Side-chain replacements in a nanobody against a fungal BolA-like protein

The target was a BolA-like protein from the Pezizomycotina fungi, or possibly one domain of it. The modelled site covered several β-strands and neighboring helices, mixing hydrophobic side chains with charged ones, many of them glutamates.

Target sequence: MSASSGVTPESLKALLEEKVGAVHVEIADLSGGCGQMFEAVIVSQQFEKKTTLARHRLVNAALKEQIAAIHAWTPKCHTPEEWEKKKAQA

Starting nanobody: QVQLQESGGGLVQPGGSLRLSCAASGSISSFNSIGWYRQDPGKGRELVALIYRVGYLLYAGSVKGRFTISRDNAKNTVYLEMSSLKPEDTAVYYCNAYSSTLIGNTEDFWGQGTQVTVSS

Modelled complex:
């Protein structure tokens, strides 16, 4: 781990809850704890009636500073209804 | 590991009311979501109502306005208050708790179910 971004799963979750209204967040640091690569499941009512692109723009605007500090960010954005259906298929 | 036990099912006439309870063997405040699914014989389980950890409530469209989910964290119990019951609400009702720490590292807990029968 040669450099840390200072971005943590906890800080991302808090921002998503505050700025995106997330009711459920799952985050993985794919960089072995260096805080450089994250994959996230984000569940929010604010994604209703929005395309995948619009959902990503909403999230990326809320996390602009954090995303600029890291190498990779892969959000998976769902409404609560979509998420429950997806959990049932897994 | 976590045990969920449902109670409160029974036979009721159309238009009637029932209150289901789900008692957990541990703290319910740590689950990402907890609530109720139901199942008719030969069908998959259908979402009825869930409480997310942050307090957000999700209801199936077919029960909105008739069912109310609530929780008592001190008693580790979740409730489903059902009113204006219809024959199509007849099912086995299951308590479900979902826990996840990381993507792909999840646990899903189910009770044994309680029968609700709505019939004249």
């Amino acid at each position: 781990m040669s450099a840390s971004s200072g971005v943590t799963p906890e800080s991302l979750k808090a921002l998503l809850e505050e700025k995106v209204g997330a009711v459920h967040v799952e985050i993985a640091d794919l960089s072995g704890g260096c805080g450089q690569m994250f994959e996230a499941v984000i569940v929010s009512q604010q994604f209703e009636k929005k395309t995948t692109l619009a959902r990503h723009r909403l999230v990326n605007a809320a996390l602009k500073e954090q995303i600029a500090a890291i190498h990779a960010w892969t959000p998976k954005c769902h409404t609560p209804e979509e998420w429950e259906k997806k959990k049932a298929q897994a | 590991q976590v045990q969920l036990q449902e109670s409160g099912g029974g036979l009721v006439q159309p238009g009637g009311s029932l209150r289901l309870s789900c008692a957990a063997s541990g703290s319910i405040s740590s689950f990402n979501s907890i609530g109720w699914y139901r199942q008719d014989p030969g069908k998959g389980r259908e979402l009825v109502a869930l409480i997310y950890r942050v307090g957000y409530l999700l209801y199936a469209g077919s029960v909105k306005g008739r069912f109310t989910i609530s929780r008592d964290n001190a008693k580790n119990t979740v409730y489903l208050e059902m009113s204006s019951l219809k024959p199509e609400d007849t099912a086995v009702y299951y308590c479900n708790a979902y826990s996840s720490t990381l993507i792909g590292n999840t646990e899903d807990f189910w009770g044994q179910g309680t029968q609700v029968t709505v019939s004249s």

Binding was never measured, and all structures and outcomes here came from a model that predicts structure. Each variant was made from, and compared with, the best design so far, called the reference. Residues are numbered sequentially along each chain, without an antibody numbering scheme, and every replacement was in the nanobody.

1. Tyr98→Leu replaced a CDR3 tyrosine that lay against target His24 and Lys87 and hydrogen-bonded to target Glu26. The variant ranked worse than the starting design and was dropped. Leucine only grazed target His24, Trp83 and Lys87, suggesting that a short, branched side chain could not cover the surface reached by an aromatic ring.

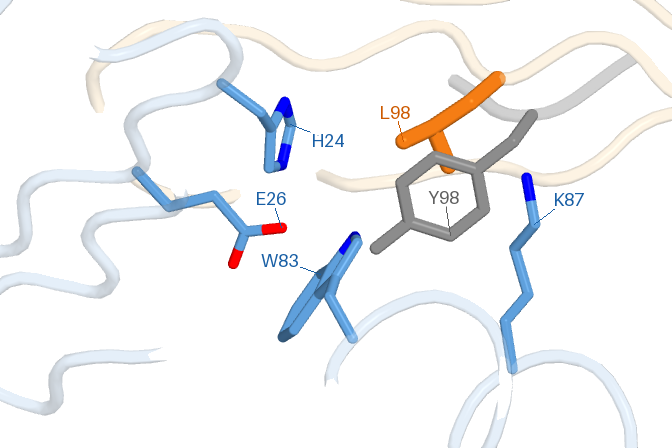
Tyr98→Leu, with the old side chain in gray, the new one in orange, and target His24, Glu26, Trp83 and Lys87 in blue. The close-ups each come from a single predicted structure, whose polar contacts are dashed; the text goes by what most predictions agree on, which may be fewer bonds.

2. Arg53→Trp removed a positive charge in CDR2 that sat close to another, on target Lys13. It ranked worse. Tryptophan found no lasting contact with the target, so any relief from repulsion apparently failed to make up for losing the arginine.

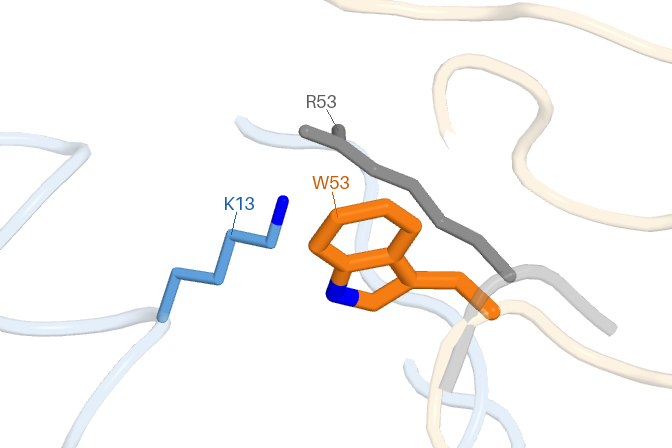
Arg53→Trp, shown with target Lys13.

3. Leu58→Asp, Ser100→Thr and Leu102→Ile came together. In CDR2, Leu58 had rested on target Pro80, Glu81 and Glu84. In CDR3, Ser100 had hydrogen-bonded to target Glu26, and Leu102 had brushed target Glu26, Ile27 and Ala28. The combination ranked far worse, and the nanobody could not be placed reliably. Aspartate beside two target glutamates was a plausible source of repulsion, although its effect was not isolated.

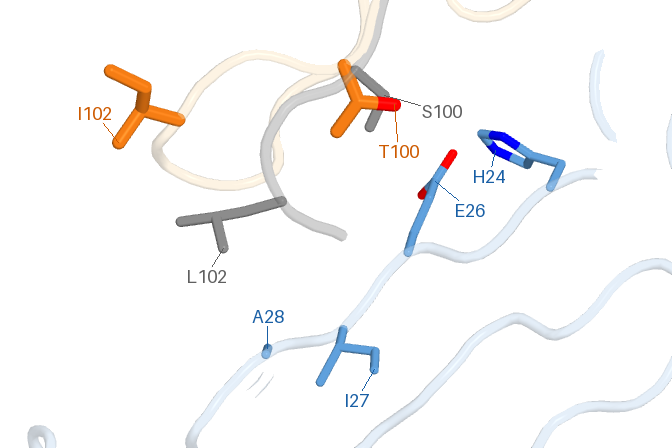
Ser100→Thr and Leu102→Ile, overlaid on the reference pose, with target His24, Glu26, Ile27 and Ala28.

4. Ser33→Asn in CDR1 was combined with Leu50→Ile and Val54→Pro in CDR2. Ser33 had scarcely reached target Lys87, while Leu50 had touched target Glu84 and Val54 target Val23. The result ranked far worse. Yet Asn33 formed a hydrogen bond to target Lys87 and the other two positions kept their partners, so the contacts did not explain the decline.

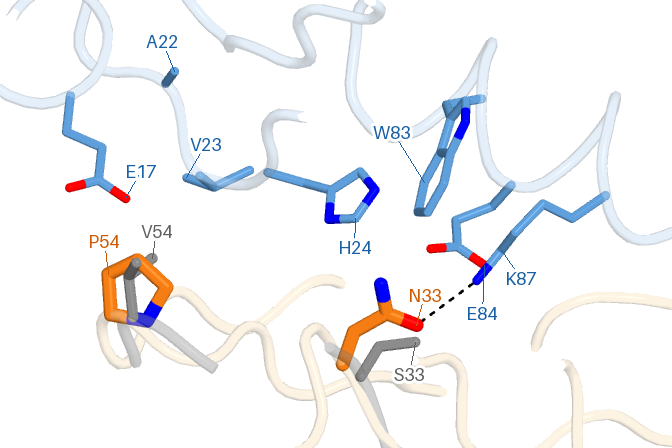
Ser33→Asn and Val54→Pro, with target residues including Val23, Glu84 and Lys87.

5. Val54→Thr exchanged a methyl group for a hydroxyl in the side chain resting on target Val23. This variant ranked better and became the reference. Threonine kept that contact while CDR3 rearranged: Leu102 settled against target Glu26, Ile27 and Ala28, and Tyr98 lost its hydrogen bond to target Glu26. A more polar residue of similar shape may have suited this spot near target Glu17, but its link to the CDR3 changes was unclear.

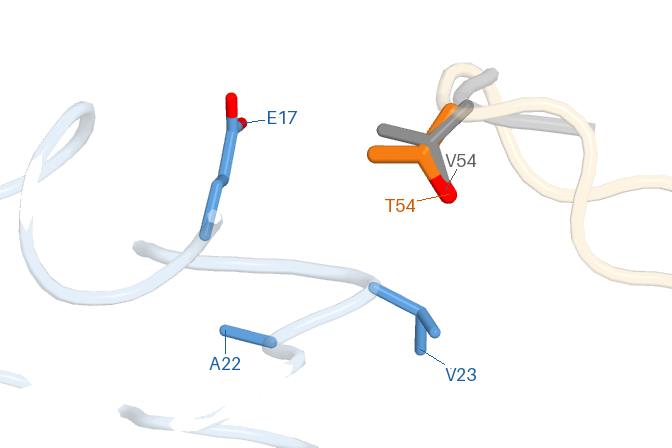
Val54→Thr, shown with target Glu17, Ala22 and Val23.

6. Leu102→Ala shortened a residue that now spanned two target strands, Glu26 to Ala28 and Glu39 to Val41, with a backbone hydrogen bond to target Glu26. The ranking was essentially unchanged, and leucine stayed. Alanine only skimmed target Glu26 and Ile27, but nanobody Tyr98, Ser100 and Ile103 regained contacts with that glutamate. The loop seemed able to compensate through its other residues.

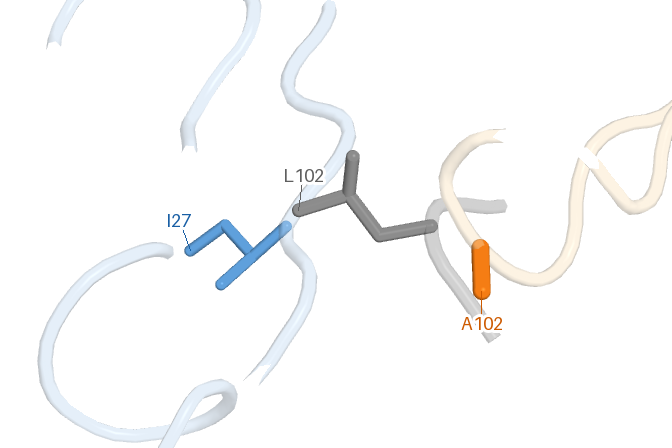
Leu102→Ala beside target Ile27, with the reference nanobody overlaid on the new pose.

7. Asn32→Trp, Arg53→Pro and Tyr56→Phe altered CDR1 and CDR2. Asn32 had touched target His24, and Tyr56 had covered target Val23, Gln45 and Pro80. Arg53, still near target Lys13, made a salt bridge to target Glu17 in this reference. The variant ranked far worse, with no dependable binding arrangement. The lost salt bridge, proline's backbone constraint or tryptophan's bulk could each have contributed.

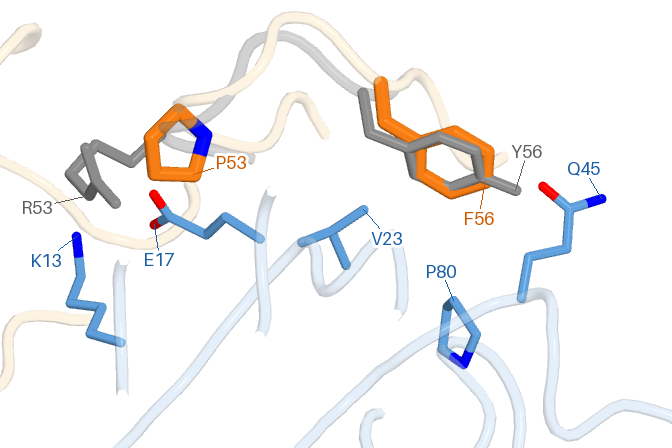
Tyr56→Phe and Arg53→Pro, with target Lys13, Glu17, Val23, Gln45 and Pro80.

8. Tyr98→Phe removed the hydroxyl from a ring that leaned on target Lys87. It ranked better and was carried forward alongside Thr54. Phenylalanine preserved the lysine contact. Since the tyrosine no longer hydrogen-bonded to target Glu26, the replacement may have removed an unsatisfied polar group while keeping the aromatic surface that leucine had lacked.

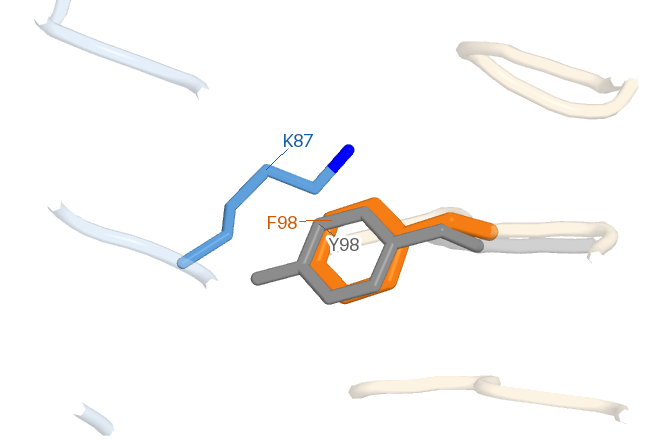
Tyr98→Phe, shown with target Lys87.

9. Ser33→Thr added a methyl group to a serine in marginal contact with target Lys87. The two designs ranked about equally, so serine remained. Threonine hydrogen-bonded to the lysine, but nanobody framework residue Tyr37 lost its hydrogen bond to target Glu84. The gain and loss may have cancelled.

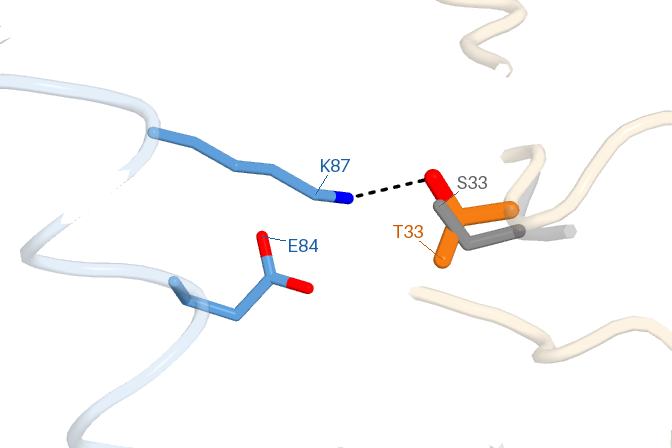
Ser33→Thr, shown with target Glu84 and Lys87.

10. Asn32→Ser, Leu57→Lys and Thr101→Ser changed all three CDRs. Asn32 had lain against target His24, Leu57 had had no consistent partner, and Thr101 had grazed target Glu26. The variant ranked better, and all three replacements entered the reference. The new serines touched their predecessors' partners only lightly, and Lys57 made no steady contact. Elsewhere, nanobody Ile103 reached target Ala28 and nanobody Tyr52 left target His24. These shifts did not clearly explain the gain or single out any replacement.

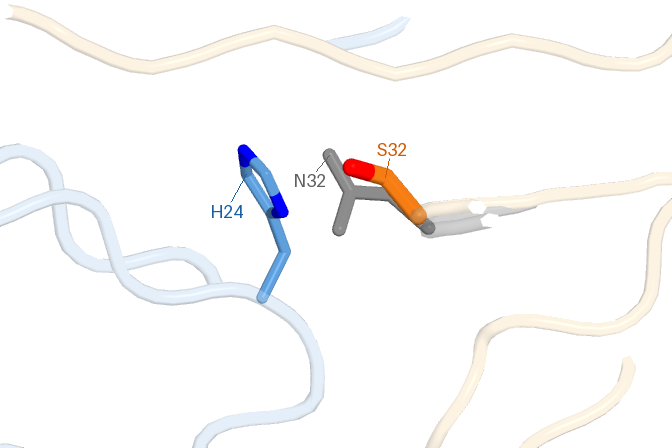
Asn32→Ser, shown with target His24.

11. Ser32→Gly, Leu50→Phe and Leu102→Ile were made together. Ser32 had brushed target His24, Leu50 had rested on target Glu84, and Leu102 had stretched across the two target strands. This set ranked far worse and gave no trustworthy pose. Crowding by phenylalanine, a looser CDR1 or branching close to the CDR3 backbone were possible causes that could not be separated.

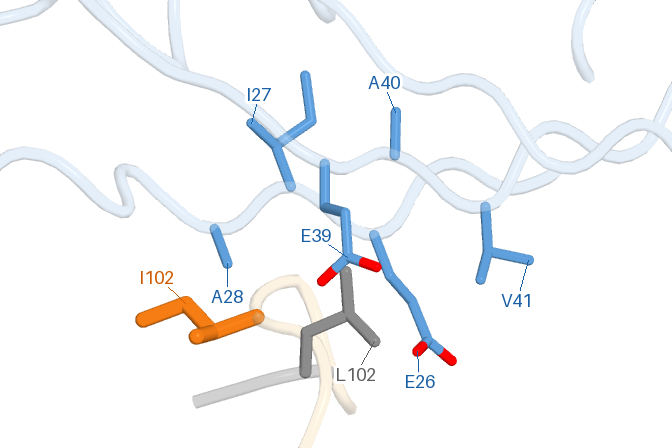
Leu102→Ile, with target Glu26 to Ala28 and Glu39 to Val41.

12. Phe98→Trp, Ser100→Ala and Ser101→Glu all fell in CDR3. Phe98 had touched target Lys87, and Ser100 had hydrogen-bonded to target Glu26, which Ser101 only just reached. The variant ranked worse. Trp98 spread over target His24, Trp83 and Lys87, and Glu101 formed a salt bridge with target Lys13. However, Ala100 met target Glu26 without a hydrogen bond, and those from nanobody Leu102 to target Glu26 and nanobody Ser33 to target Lys87 also disappeared. These losses may have outweighed the added contacts.

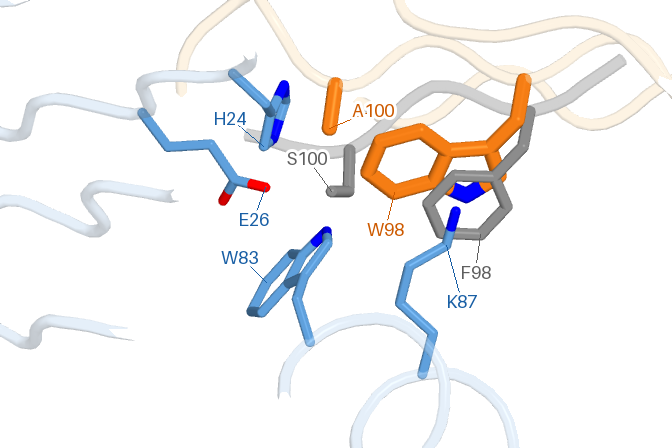
Phe98→Trp and Ser100→Ala, with target His24, Glu26, Trp83 and Lys87.

13. Ser32→Ile, Tyr52→Glu and Ser100→His replaced the serines facing target His24 and Glu26, along with a CDR2 tyrosine that lay on target Val23 and Pro80 and hydrogen-bonded to target Glu84. The ranking was far worse, and the model could not settle on a complex. Putting a negative charge in place of a ring near target Glu84 was probably unfavorable, though either enlarged residue might also have interfered.

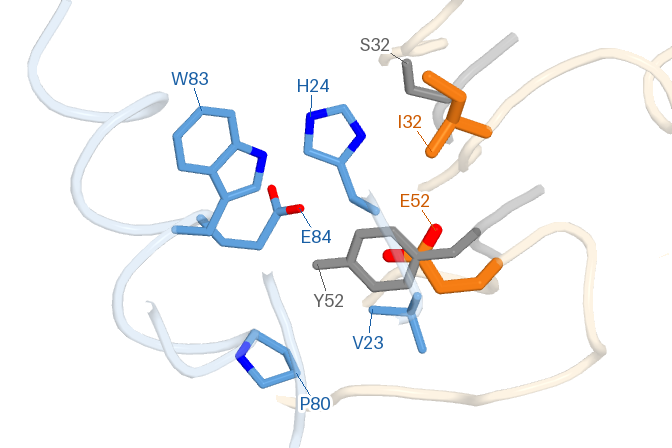
Tyr52→Glu and Ser32→Ile, with target Val23, His24, Pro80, Trp83 and Glu84.

14. Ser32→Arg, Ser100→Met and Ser101→Asp enlarged three serines. The first had skimmed target His24, the second had hydrogen-bonded to target Glu26, and the third had lightly touched that same glutamate. Together they ranked far worse, leaving the nanobody's placement uncertain. Methionine could not supply serine's hydroxyl, and aspartate may have repelled target Glu26, but neither effect was tested alone.

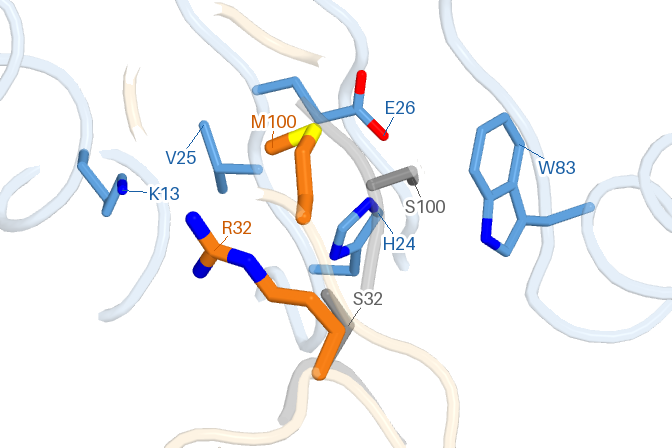
Ser100→Met and Ser32→Arg, overlaid on the reference pose, with target residues including His24, Glu26 and Trp83.

15. Tyr52→Trp enlarged the aromatic residue that contacted target Val23 and Pro80 and hydrogen-bonded to target Glu84. This single replacement ranked far worse. Tryptophan kept both packing partners and added target His24 and Trp83, but lost the hydrogen bond. The contacts alone did not account for so large a decline, and the double ring may simply have fitted poorly.

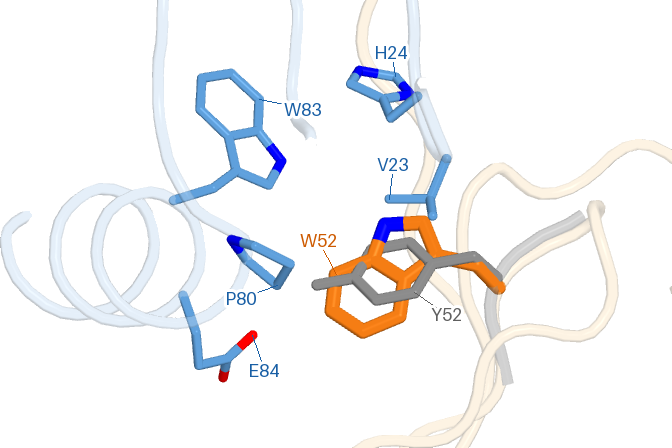
Tyr52→Trp, with target Val23, His24, Pro80, Trp83 and Glu84.

16. Tyr52→Phe kept the ring that lay on target Val23 and Pro80 but removed the hydroxyl bonded to target Glu84. It ranked about level with the reference, which kept its tyrosine. Phenylalanine touched the same target residues as tryptophan had, and nanobody Ser32 gained contacts with target His24 and Trp83. Both replacements lacked the hydrogen bond to the glutamate, so size or shape was the likelier reason for tryptophan's result.

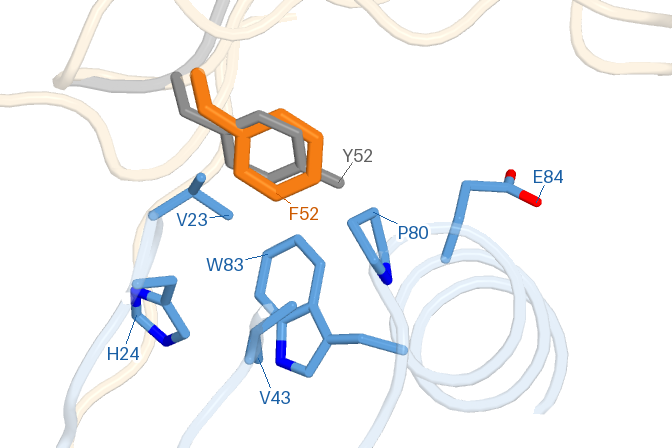
Tyr52→Phe, with target Val23, His24, Val43, Pro80, Trp83 and Glu84.

17. Leu58→Gly deleted the side chain resting on target Pro80 and Glu81. Without it, the design ranked far worse. Glycine made no stable contact, nanobody Leu47 lost target Glu84, and nanobody Tyr52 lost target Pro80. Leucine probably both covered the start of this target helix and supported the packing of its own neighbors.

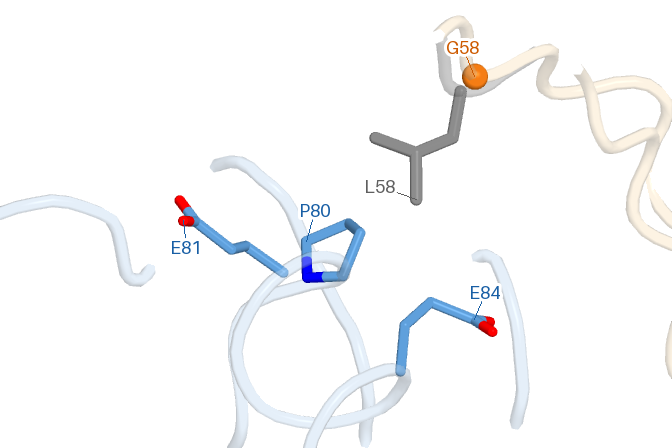
Leu58→Gly, shown with target Pro80, Glu81 and Glu84.

18. Thr54→Val, Phe98→Trp and Ser101→Thr restored two starting residues and enlarged a ring. Thr54 had touched target Val23, Phe98 target Lys87, and Ser101, faintly, target Glu26. The variant ranked worse and was set aside. All those contacts persisted, and Val54 also reached target Glu17. The direction agreed with the earlier preference for threonine over valine at position 54, but the contacts revealed no clear cause.

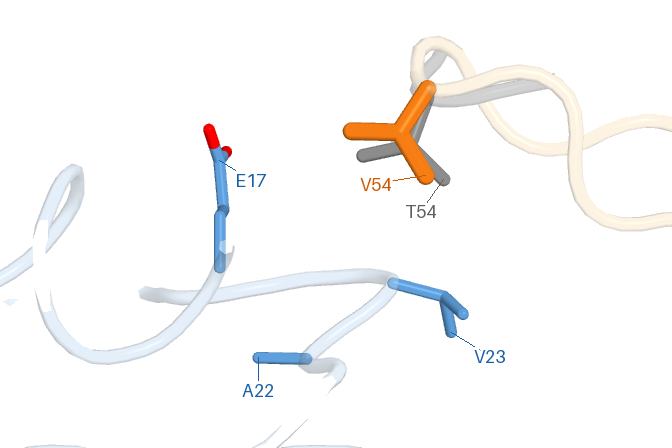
Thr54→Val, shown with target Glu17, Ala22 and Val23.

The best design overall was variant 10, which carried Asn32→Ser, Val54→Thr, Leu57→Lys, Tyr98→Phe and Thr101→Ser. It ranked far better than the starting nanobody, and its interface was predicted with confidence.

Final sequence: QVQLQESGGGLVQPGGSLRLSCAASGSISSFSSIGWYRQDPGKGRELVALIYRTGYKLYAGSVKGRFTISRDNAKNTVYLEMSSLKPEDTAVYYCNAFSSSLIGNTEDFWGQGTQVTVSS

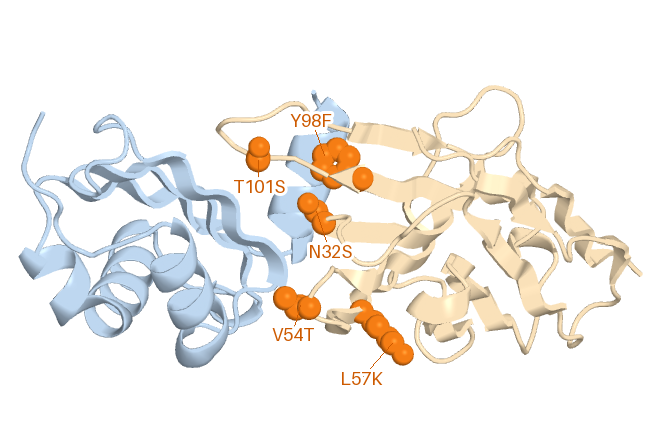
The final complex, with the target in pale blue, the nanobody in pale orange, and side chains that differ from the start as orange spheres.

The predictions favored a closely fitted CDR2 surface over target Val23, Pro80 and the adjoining helix. The clearest preferences in the nanobody were for a hydrophobic side chain at 58, here leucine, and a single aromatic ring at 52, either tyrosine or phenylalanine. Threonine was preferred to valine at 54, and arginine to tryptophan at 53, where it ultimately paired with target Glu17. Nanobody Leu47 and Leu50 against target Glu84, and Tyr56 with its hydrogen bond to target Gln45, completed this surface, although none was replaced alone.

In CDR3, the predictions favored phenylalanine at 98 against target Lys87, a lysine that also accepted either serine or threonine at CDR1 position 33. Nanobody Ser100 hydrogen-bonded to target Glu26, and every variant replacing it ranked worse or far worse, always with other changes present. Nanobody Leu102 covered the target strands, yet alanine ranked about as well, so extensive contact did not make a residue essential.

The predictions argued against tryptophan at 52 or 53, glycine at 58 and leucine at 98. With less certainty, because the evidence came from combined replacements, they also disfavored bulky residues at 32 and 100, tryptophan at 98, isoleucine at 102, and acidic side chains at 52, 58 or 101, near the target's glutamates.